# Nanobody variants against the ABC transporter ATP-binding protein YxdL

The target is the ABC transporter ATP-binding protein YxdL from the PVC group: MAEEERPALEVKRLVKTFGGKENPVTVLDGVDLTLARGDFVAVMGPSGSGKSTLLHLIAGLLTCDGGEIRVGGERISEMDDAAVTRFRRRRIGLVFQDFNLIPTLTAEENIALPLLLDRKPPGPAVIEEVLARFALTPRRTYLPDRLSGGERQRVAIARALVTRPDIVLADEPTGNLDSPAGRAFCDLLSAMNQEEACTILMVSHDPVVAAAARRVHLLKDGRFVDAFDTEHDPARVASRYLEAMGETPAAPHR

The starting nanobody, numbered sequentially along its chain, is: QVQLVESGGGLVQPGGSLRLSCAASGFTFIDYEANWVRQPPGKGLEWVSGILMKSGSTTYADSVEGRFTIIRDNDKKMVYLQMTSLKTEDTAVYYCAREIIIIDGDNPRYEIVEGQGTQVTVSS

Modelled complex:
Amino acid sequence: MAEEERPALEVKRLVKTFGGKENPVTVLDGVDLTLARGDFVAVMGPSGSGKSTLLHLIAGLLTCDGGEIRVGGERISEMDDAAVTRFRRRRIGLVFQDFNLIPTLTAEENIALPLLLDRKPPGPAVIEEVLARFALTPRRTYLPDRLSGGERQRVAIARALVTRPDIVLADEPTGNLDSPAGRAFCDLLSAMNQEEACTILMVSHDPVVAAAARRVHLLKDGRFVDAFDTEHDPARVASRYLEAMGETPAAPHR
Amino acid sequence: QVQLVESGGGLVQPGGSLRLSCAASGFTFIDYEANWVRQPPGKGLEWVSGILMKSGSTTYADSVEGRFTIIRDNDKKMVYLQMTSLKTEDTAVYYCAREIIIIDGDNPRYEIVEGQGTQVTVSS
């Protein structure tokens, strides 16, 4: 009997409230989300919708107030401080809006950082393989300020993948990029998903970026209000987004 | 943004002691883990010690266990590395790396931040 693989991510009735007892603000109000291994999913919503909070809860960086989170079959919502920190380092890859490369570390050192901090320095073969896979071998000793924008992107993704995580979480990963750089980054994520069967959850407010994912979930006021296949069509994503948000093109910002 | 400043390095003789400090300033943030890493001359980075900022649990590289103590002060957002019985092999630039989450309204943001480093030289 073939054993069915467990989902890469299971979020069940997740609740998050800020502001304590006097001024509670529920940011996530019973959300459900499941990713199979190899899924590429985007969560879209306006500023304040809870999408970054959702991603940080999944990463074990925030504690939920209700519900359950499993990553790679492990219930991270119940782990203690040490266990969740180790799990995040080993099993969750993180990609940030501005890449968050450490300017005093070389490309190779930035890539190896998650393994260094987990006290298990990688064998030479692991780093050689990752450098070659991302065409970074000639740049391995460069500091980030000597790397092109595309090279910095590849270093950030390589760092997120070096531990062979169960899931890669990307938080507005093109928010600080111009259009060509943002497109190149999305193509790189798509290639990792398609060629390496990498599981990816991305949060974004941009329909063009979200269309890189295969599916979109729309988050509004702490609840999912729609989910659909993107067909990799930004116009389709934008249309569904506007429909779900009513006739308001974007929420007012403070 | 959050900035880290390491200090306390210098020149000492073998057997001596130094206390390194890692000060944080800037936006309000939650600390998760702080680590000291070092880079000896002509060599790559070595992890030295780590501390979980919530529980206070500490870990050490074998080469420094029993000689170095990592210490936190959550109220002051400080992390220290107390070094004793220093050896010439401890000569390195020491960096403090901290995993934090910046709270900016309802937009939490995870970052790893590192300071500029502080030089420790152990020589007779």

All structures and effects on binding described here are a model's predictions, presumably reasonable but not measured.

## 1. E111Q

In our computational screen, E111Q is predicted to strengthen binding. The binder's E111 only grazes target N100, while Q111 lightly touches both N100 and D98 in the same target loop. Removing a negative charge near D98 may help in this setting, although such faint contacts are weak evidence. Binder E33 loses its salt bridge to target R119. The mutant becomes the working design.

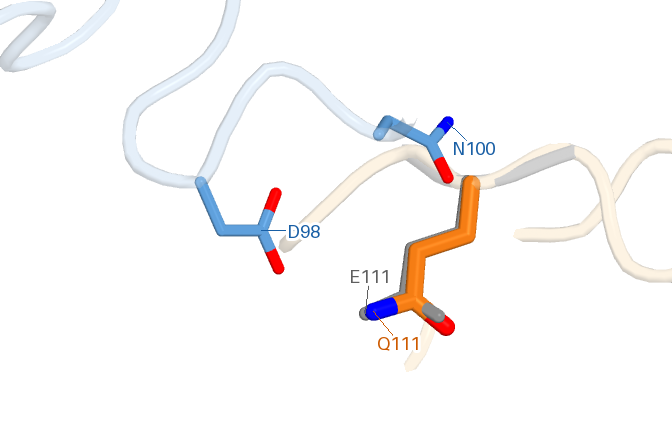
E111Q beside target D98 and N100, with the old side chain gray, the new one orange and target residues blue. In every panel, a dashed line is a polar contact in that particular model; the text counts only contacts that most of the models share.

## 2. P108K

The P108K mutant should bind far more tightly than the working design. Proline rests against target S52, H56 and L62, whereas lysine only brushes F18, H56 and D171. Attraction to the acidic D171 may contribute, but these contacts hardly explain so large a gain. Binder V37 gains packing against target L116, and binder E99 loses its salt bridge to target R89. The swap is kept.

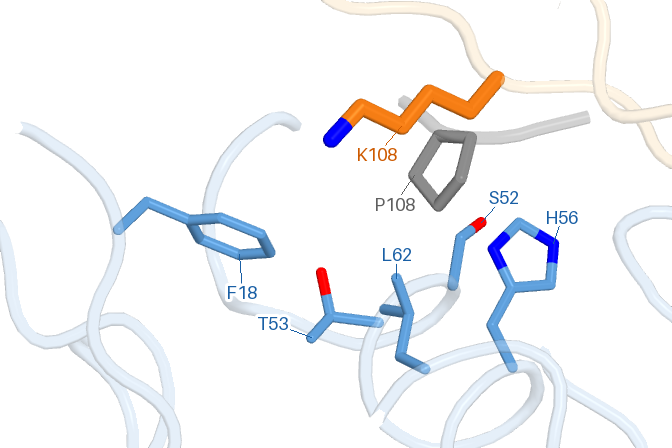
P108K with target F18, S52, T53, H56 and L62.

## 3. K108H

With K108H, the modelled binder appears to hold the target less tightly. Position 108 trades its light contacts for a backbone hydrogen bond to target H56, and binder E99 regains its bridge to target R89. These bonds apparently fail to compensate for losing lysine's reach or positive charge, so K108 stays.

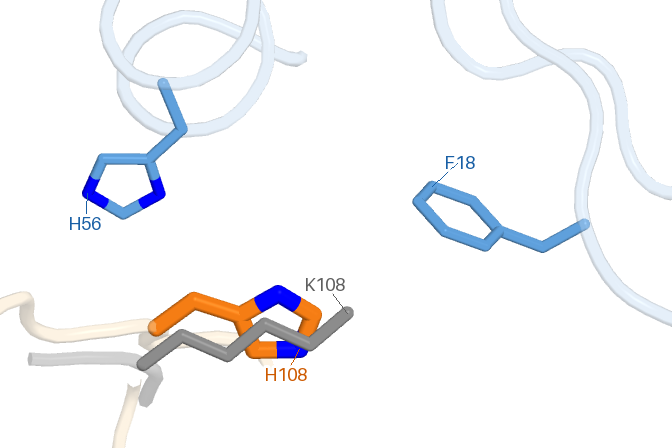
K108H with target F18 and H56.

## 4. Y110R

Y110R is predicted to weaken binding greatly. The binder's tyrosine lies against a hydrophobic patch formed by target L61, L94 and F96, while the arginine mutant cannot be placed with confidence. A charged group probably suits this patch much less well than an aromatic ring. Y110 is retained.

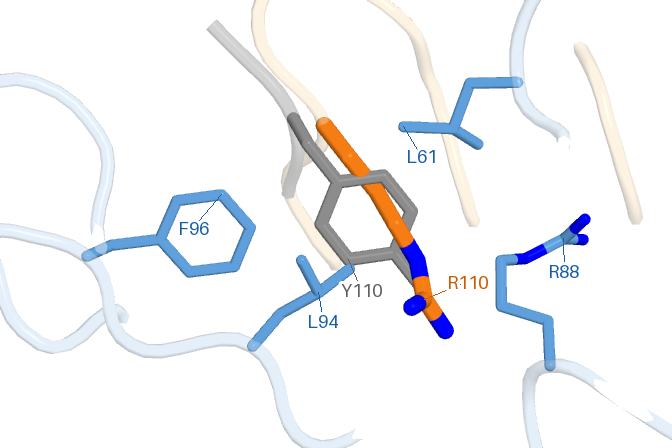
Y110R with target L61, R88, L94 and F96.

## 5. R109A

The R109A mutant is expected to bind less tightly than the working design. Binder R109 only skims target Q97, and alanine makes no lasting contact. So faint an interaction does not readily explain the loss, though the missing positive charge could matter. R109 stays.

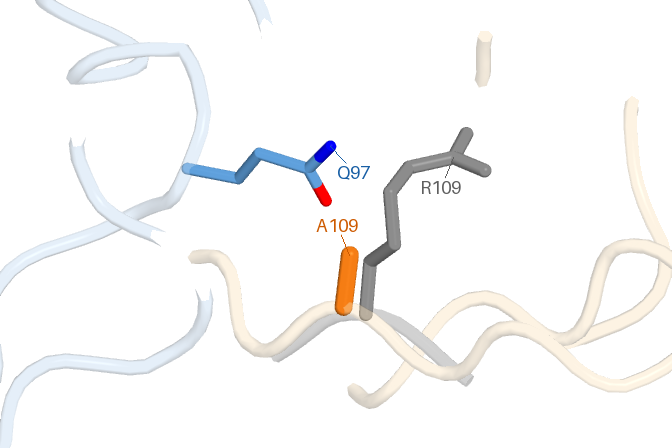
R109A with target Q97.

## 6. I101L

With I101L, the binder appears in the model to bind more tightly. Isoleucine sits against target H56 and L61, whereas leucine keeps only H56. Elsewhere, binder E33 recovers its salt bridge to target R119, and binder T59 stops packing against that arginine. Moving the side-chain branch away from the backbone may ease the fit while preserving a nonpolar surface. L101 joins Q111 and K108 in the working design.

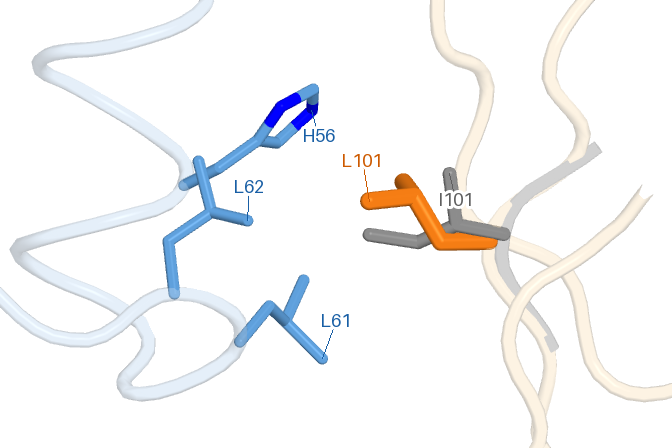
I101L with target H56, L61 and L62.

## 7. Y110M

Our screen predicts that Y110M weakens binding sharply. Methionine meets the same target residues as tyrosine, L61, L94 and F96, and the binder even adds contacts elsewhere, including a hydrogen bond from its Q39 to target E109. Hydrophobicity alone therefore seems insufficient, and the patch may need a broad, rigid ring. The swap is dropped.

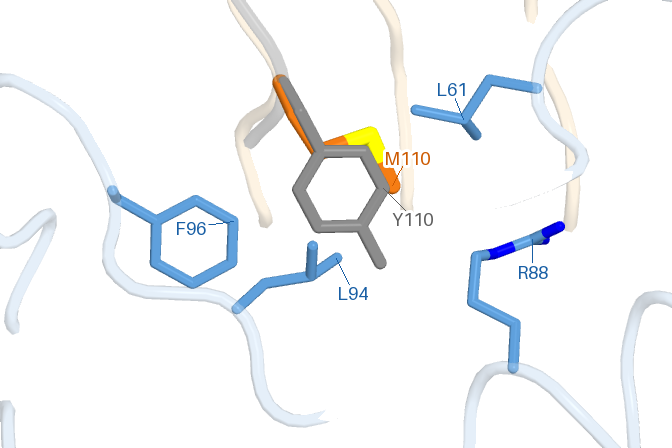
Y110M with target L61, R88, L94 and F96.

## 8. I112P

The I112P mutant should bind far less tightly than the working design. Binder I112 leans on target L113 and makes a backbone hydrogen bond to target N100. With proline, the model finds no reliable arrangement. Proline lacks an amide hydrogen and restricts the backbone, so it plausibly disrupts the geometry behind both contacts. I112 remains.

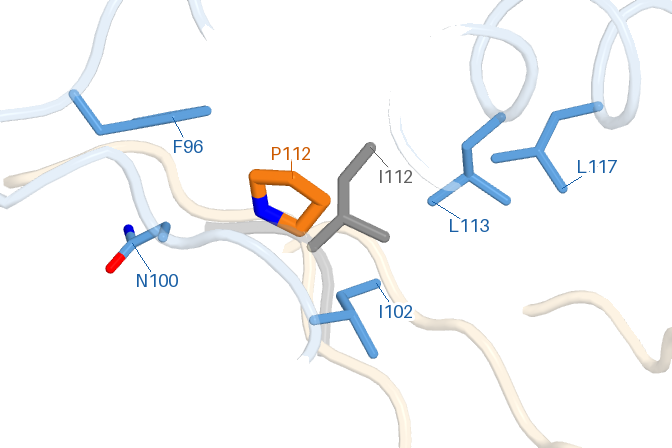
I112P with target F96, N100, I102, L113 and L117.

## 9. L101D

With L101D, predicted binding is weaker. Aspartate replaces leucine's packing against target H56 with a hydrogen bond. Meanwhile, binder Y32 loses its hydrogen bond to the backbone of target L61, and binder E33 and Q111 stop packing against target T85 and N100, respectively. One polar bond probably does not repay the cost of bringing a charge into this site. L101 stays.

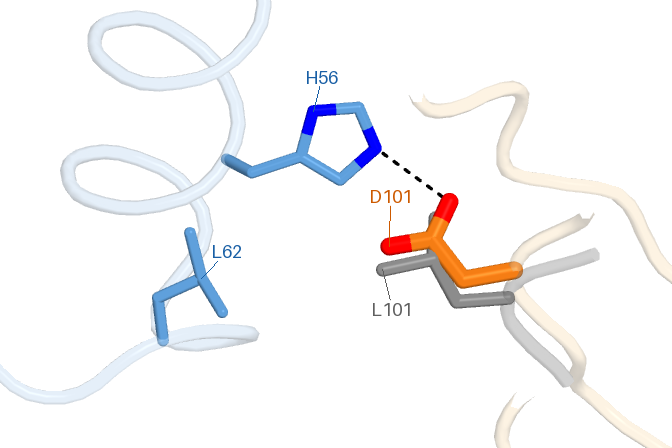
L101D with target H56 and L62.

## 10. Y32T

In the screen, Y32T is predicted to weaken binding. Tyrosine both covers target L61 and hydrogen bonds to its backbone, while threonine, presumably too short for either role, scarcely reaches target L61 and R88. Binder E33 and T59 also lose their polar links to target R119. New packing by binder L45, L101 and K108 apparently does not compensate, and Y32 is retained.

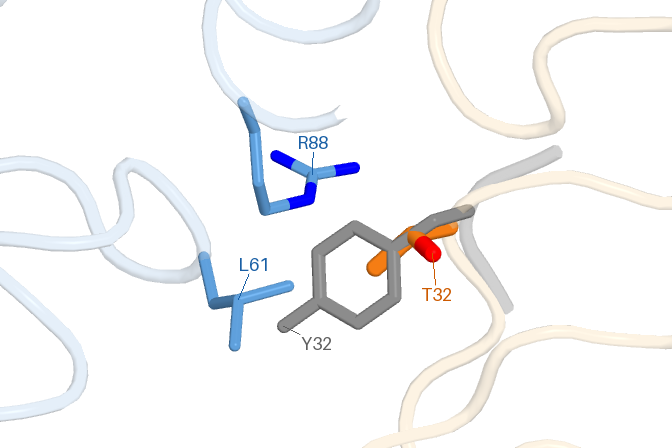
Y32T with target L61 and R88.

## 11. Y110R in the L101 background

The Y110R mutant, now carrying L101, is expected to bind far less tightly than the working design. Here arginine does settle against tyrosine's partners, target L61, L94 and F96, and binder Q39 gains a hydrogen bond to target E109. As with methionine, reaching the patch seems no substitute for presenting a ring to it. Y110 stays.

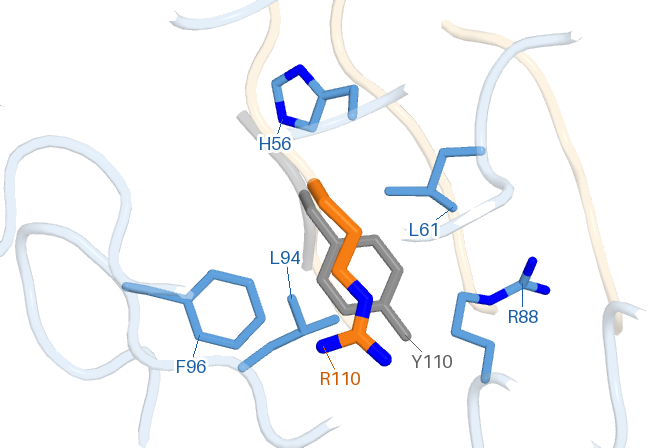
Y110R with target H56, L61, R88, L94 and F96.

## 12. Q111E

With Q111E, the modelled binder appears to bind about as tightly as before. Both side chains lie against target N100, though glutamate brings its negative charge close to target D98. This reversal of the first swap suggests that any repulsion is tolerable here and that glutamine's advantage depends on the surrounding sequence. The working design keeps Q111.

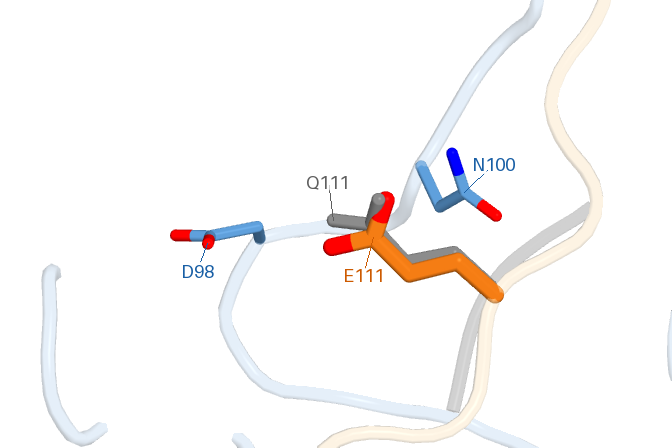
Q111E with target D98 and N100.

## 13. E99T

E99T is predicted to weaken binding severely. Binder E99 forms a salt bridge with R88 on a target helix, whereas the short, neutral threonine finds no stable partner. The binder shifts, losing E33's contacts with target T85 and R119 and T59's hydrogen bond to R119. The bridge probably helps to position the whole nanobody, and E99 is retained.

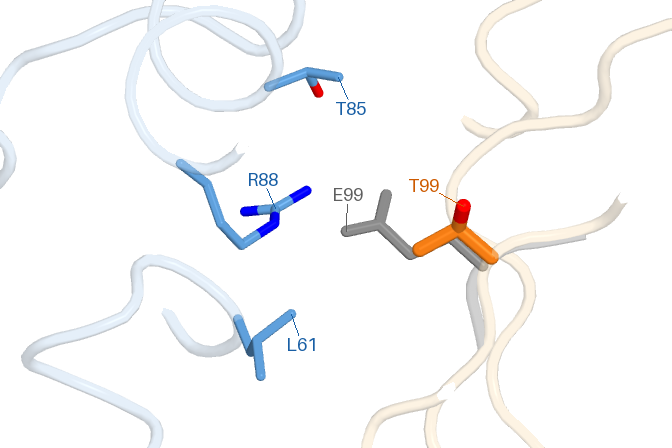
E99T with target L61, T85 and R88.

## 14. S55V

The S55V mutant should bind about as well as the working design. Serine rests against target D81 and hydrogen bonds to it through both backbone and side chain, while valine makes only glancing contact. Binder L52 also loses its packing against D81, and binder Q39 gains a hydrogen bond to target E109. Serine's bonds may be worth little more than the bonds to water they replace. The swap is not adopted.

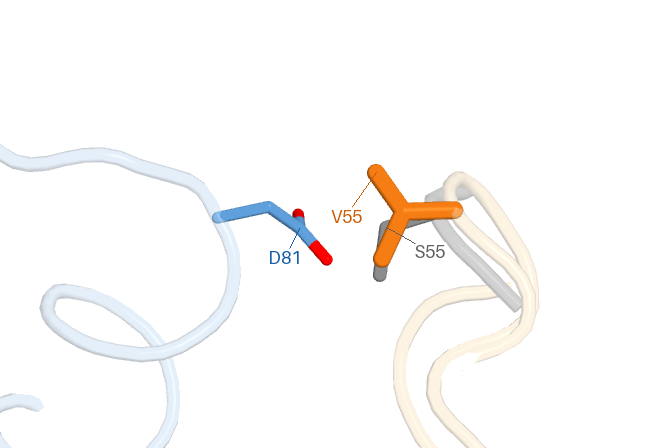
S55V with target D81.

## 15. T59N

With T59N, computed binding appears about as tight as before. Threonine hydrogen bonds to target R119, which asparagine merely brushes. That bond seems dispensable, perhaps because binder E33 and W47 also engage R119. T59 remains.

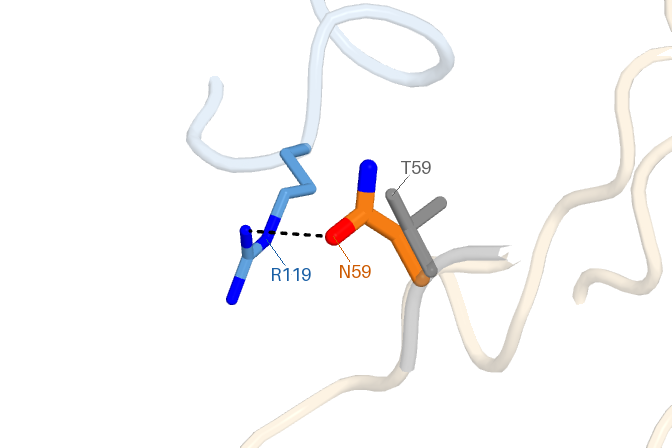
T59N with target R119.

## 16. K54R

Our screen predicts that K54R leaves binding essentially unchanged. Lysine hardly touches target D81, while arginine lies against it and forms a salt bridge. As with S55V, altering contacts to D81 seems to matter little. K54 stays.

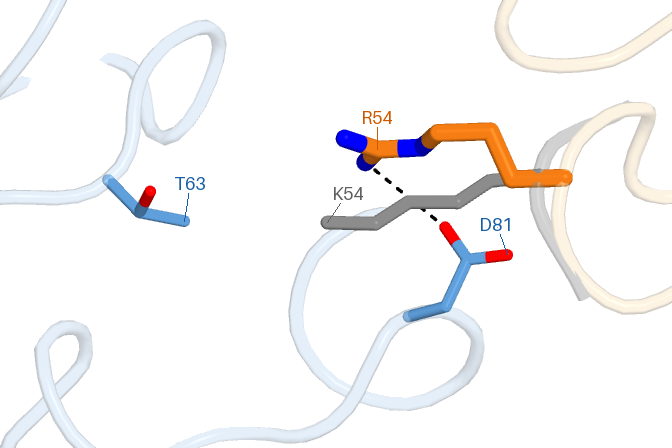
K54R with target T63 and D81.

## What the predictions favor

The best design carries E111Q, P108K and I101L. Its interface is modelled with confidence, and it is predicted to bind far more tightly than the starting nanobody.

Its sequence is: QVQLVESGGGLVQPGGSLRLSCAASGFTFIDYEANWVRQPPGKGLEWVSGILMKSGSTTYADSVEGRFTIIRDNDKKMVYLQMTSLKTEDTAVYYCAREILIIDGDNKRYQIVEGQGTQVTVSS

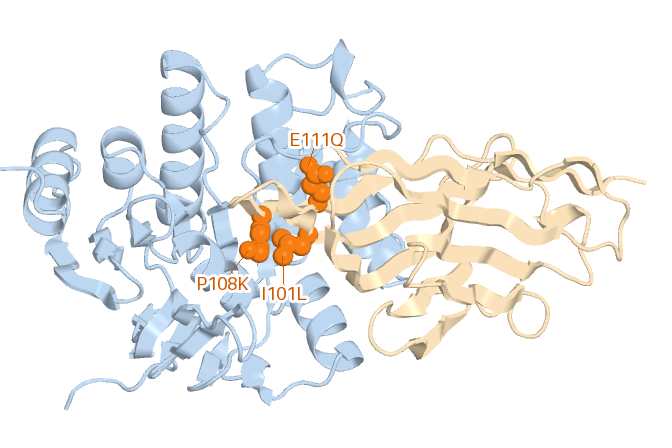
The final complex, with the target pale blue, the binder pale orange and the side chains that differ from the start as orange spheres.

The predictions favor a binder built around three positions: an aromatic Y110 on the target's L61, L94 and F96 patch, an acidic E99 opposite target R88, and a nonpolar I112 on target L113, with its backbone free to bond to N100. They also favor tyrosine at binder position 32 against target L61, and leucine at 101 against target H56. Lysine at binder position 108 gives the largest predicted gain, and arginine is preferred to alanine at 109, although contacts explain neither well.

Binder positions 54, 55 and 59 tolerate the swaps tried, and 111 accepts glutamine or glutamate in the final background. The predictions argue against replacing the ring at 110 with a flexible chain, shortening 32 or 99 to threonine, making 101 acidic, or placing histidine at 108 or proline at 108 or 112.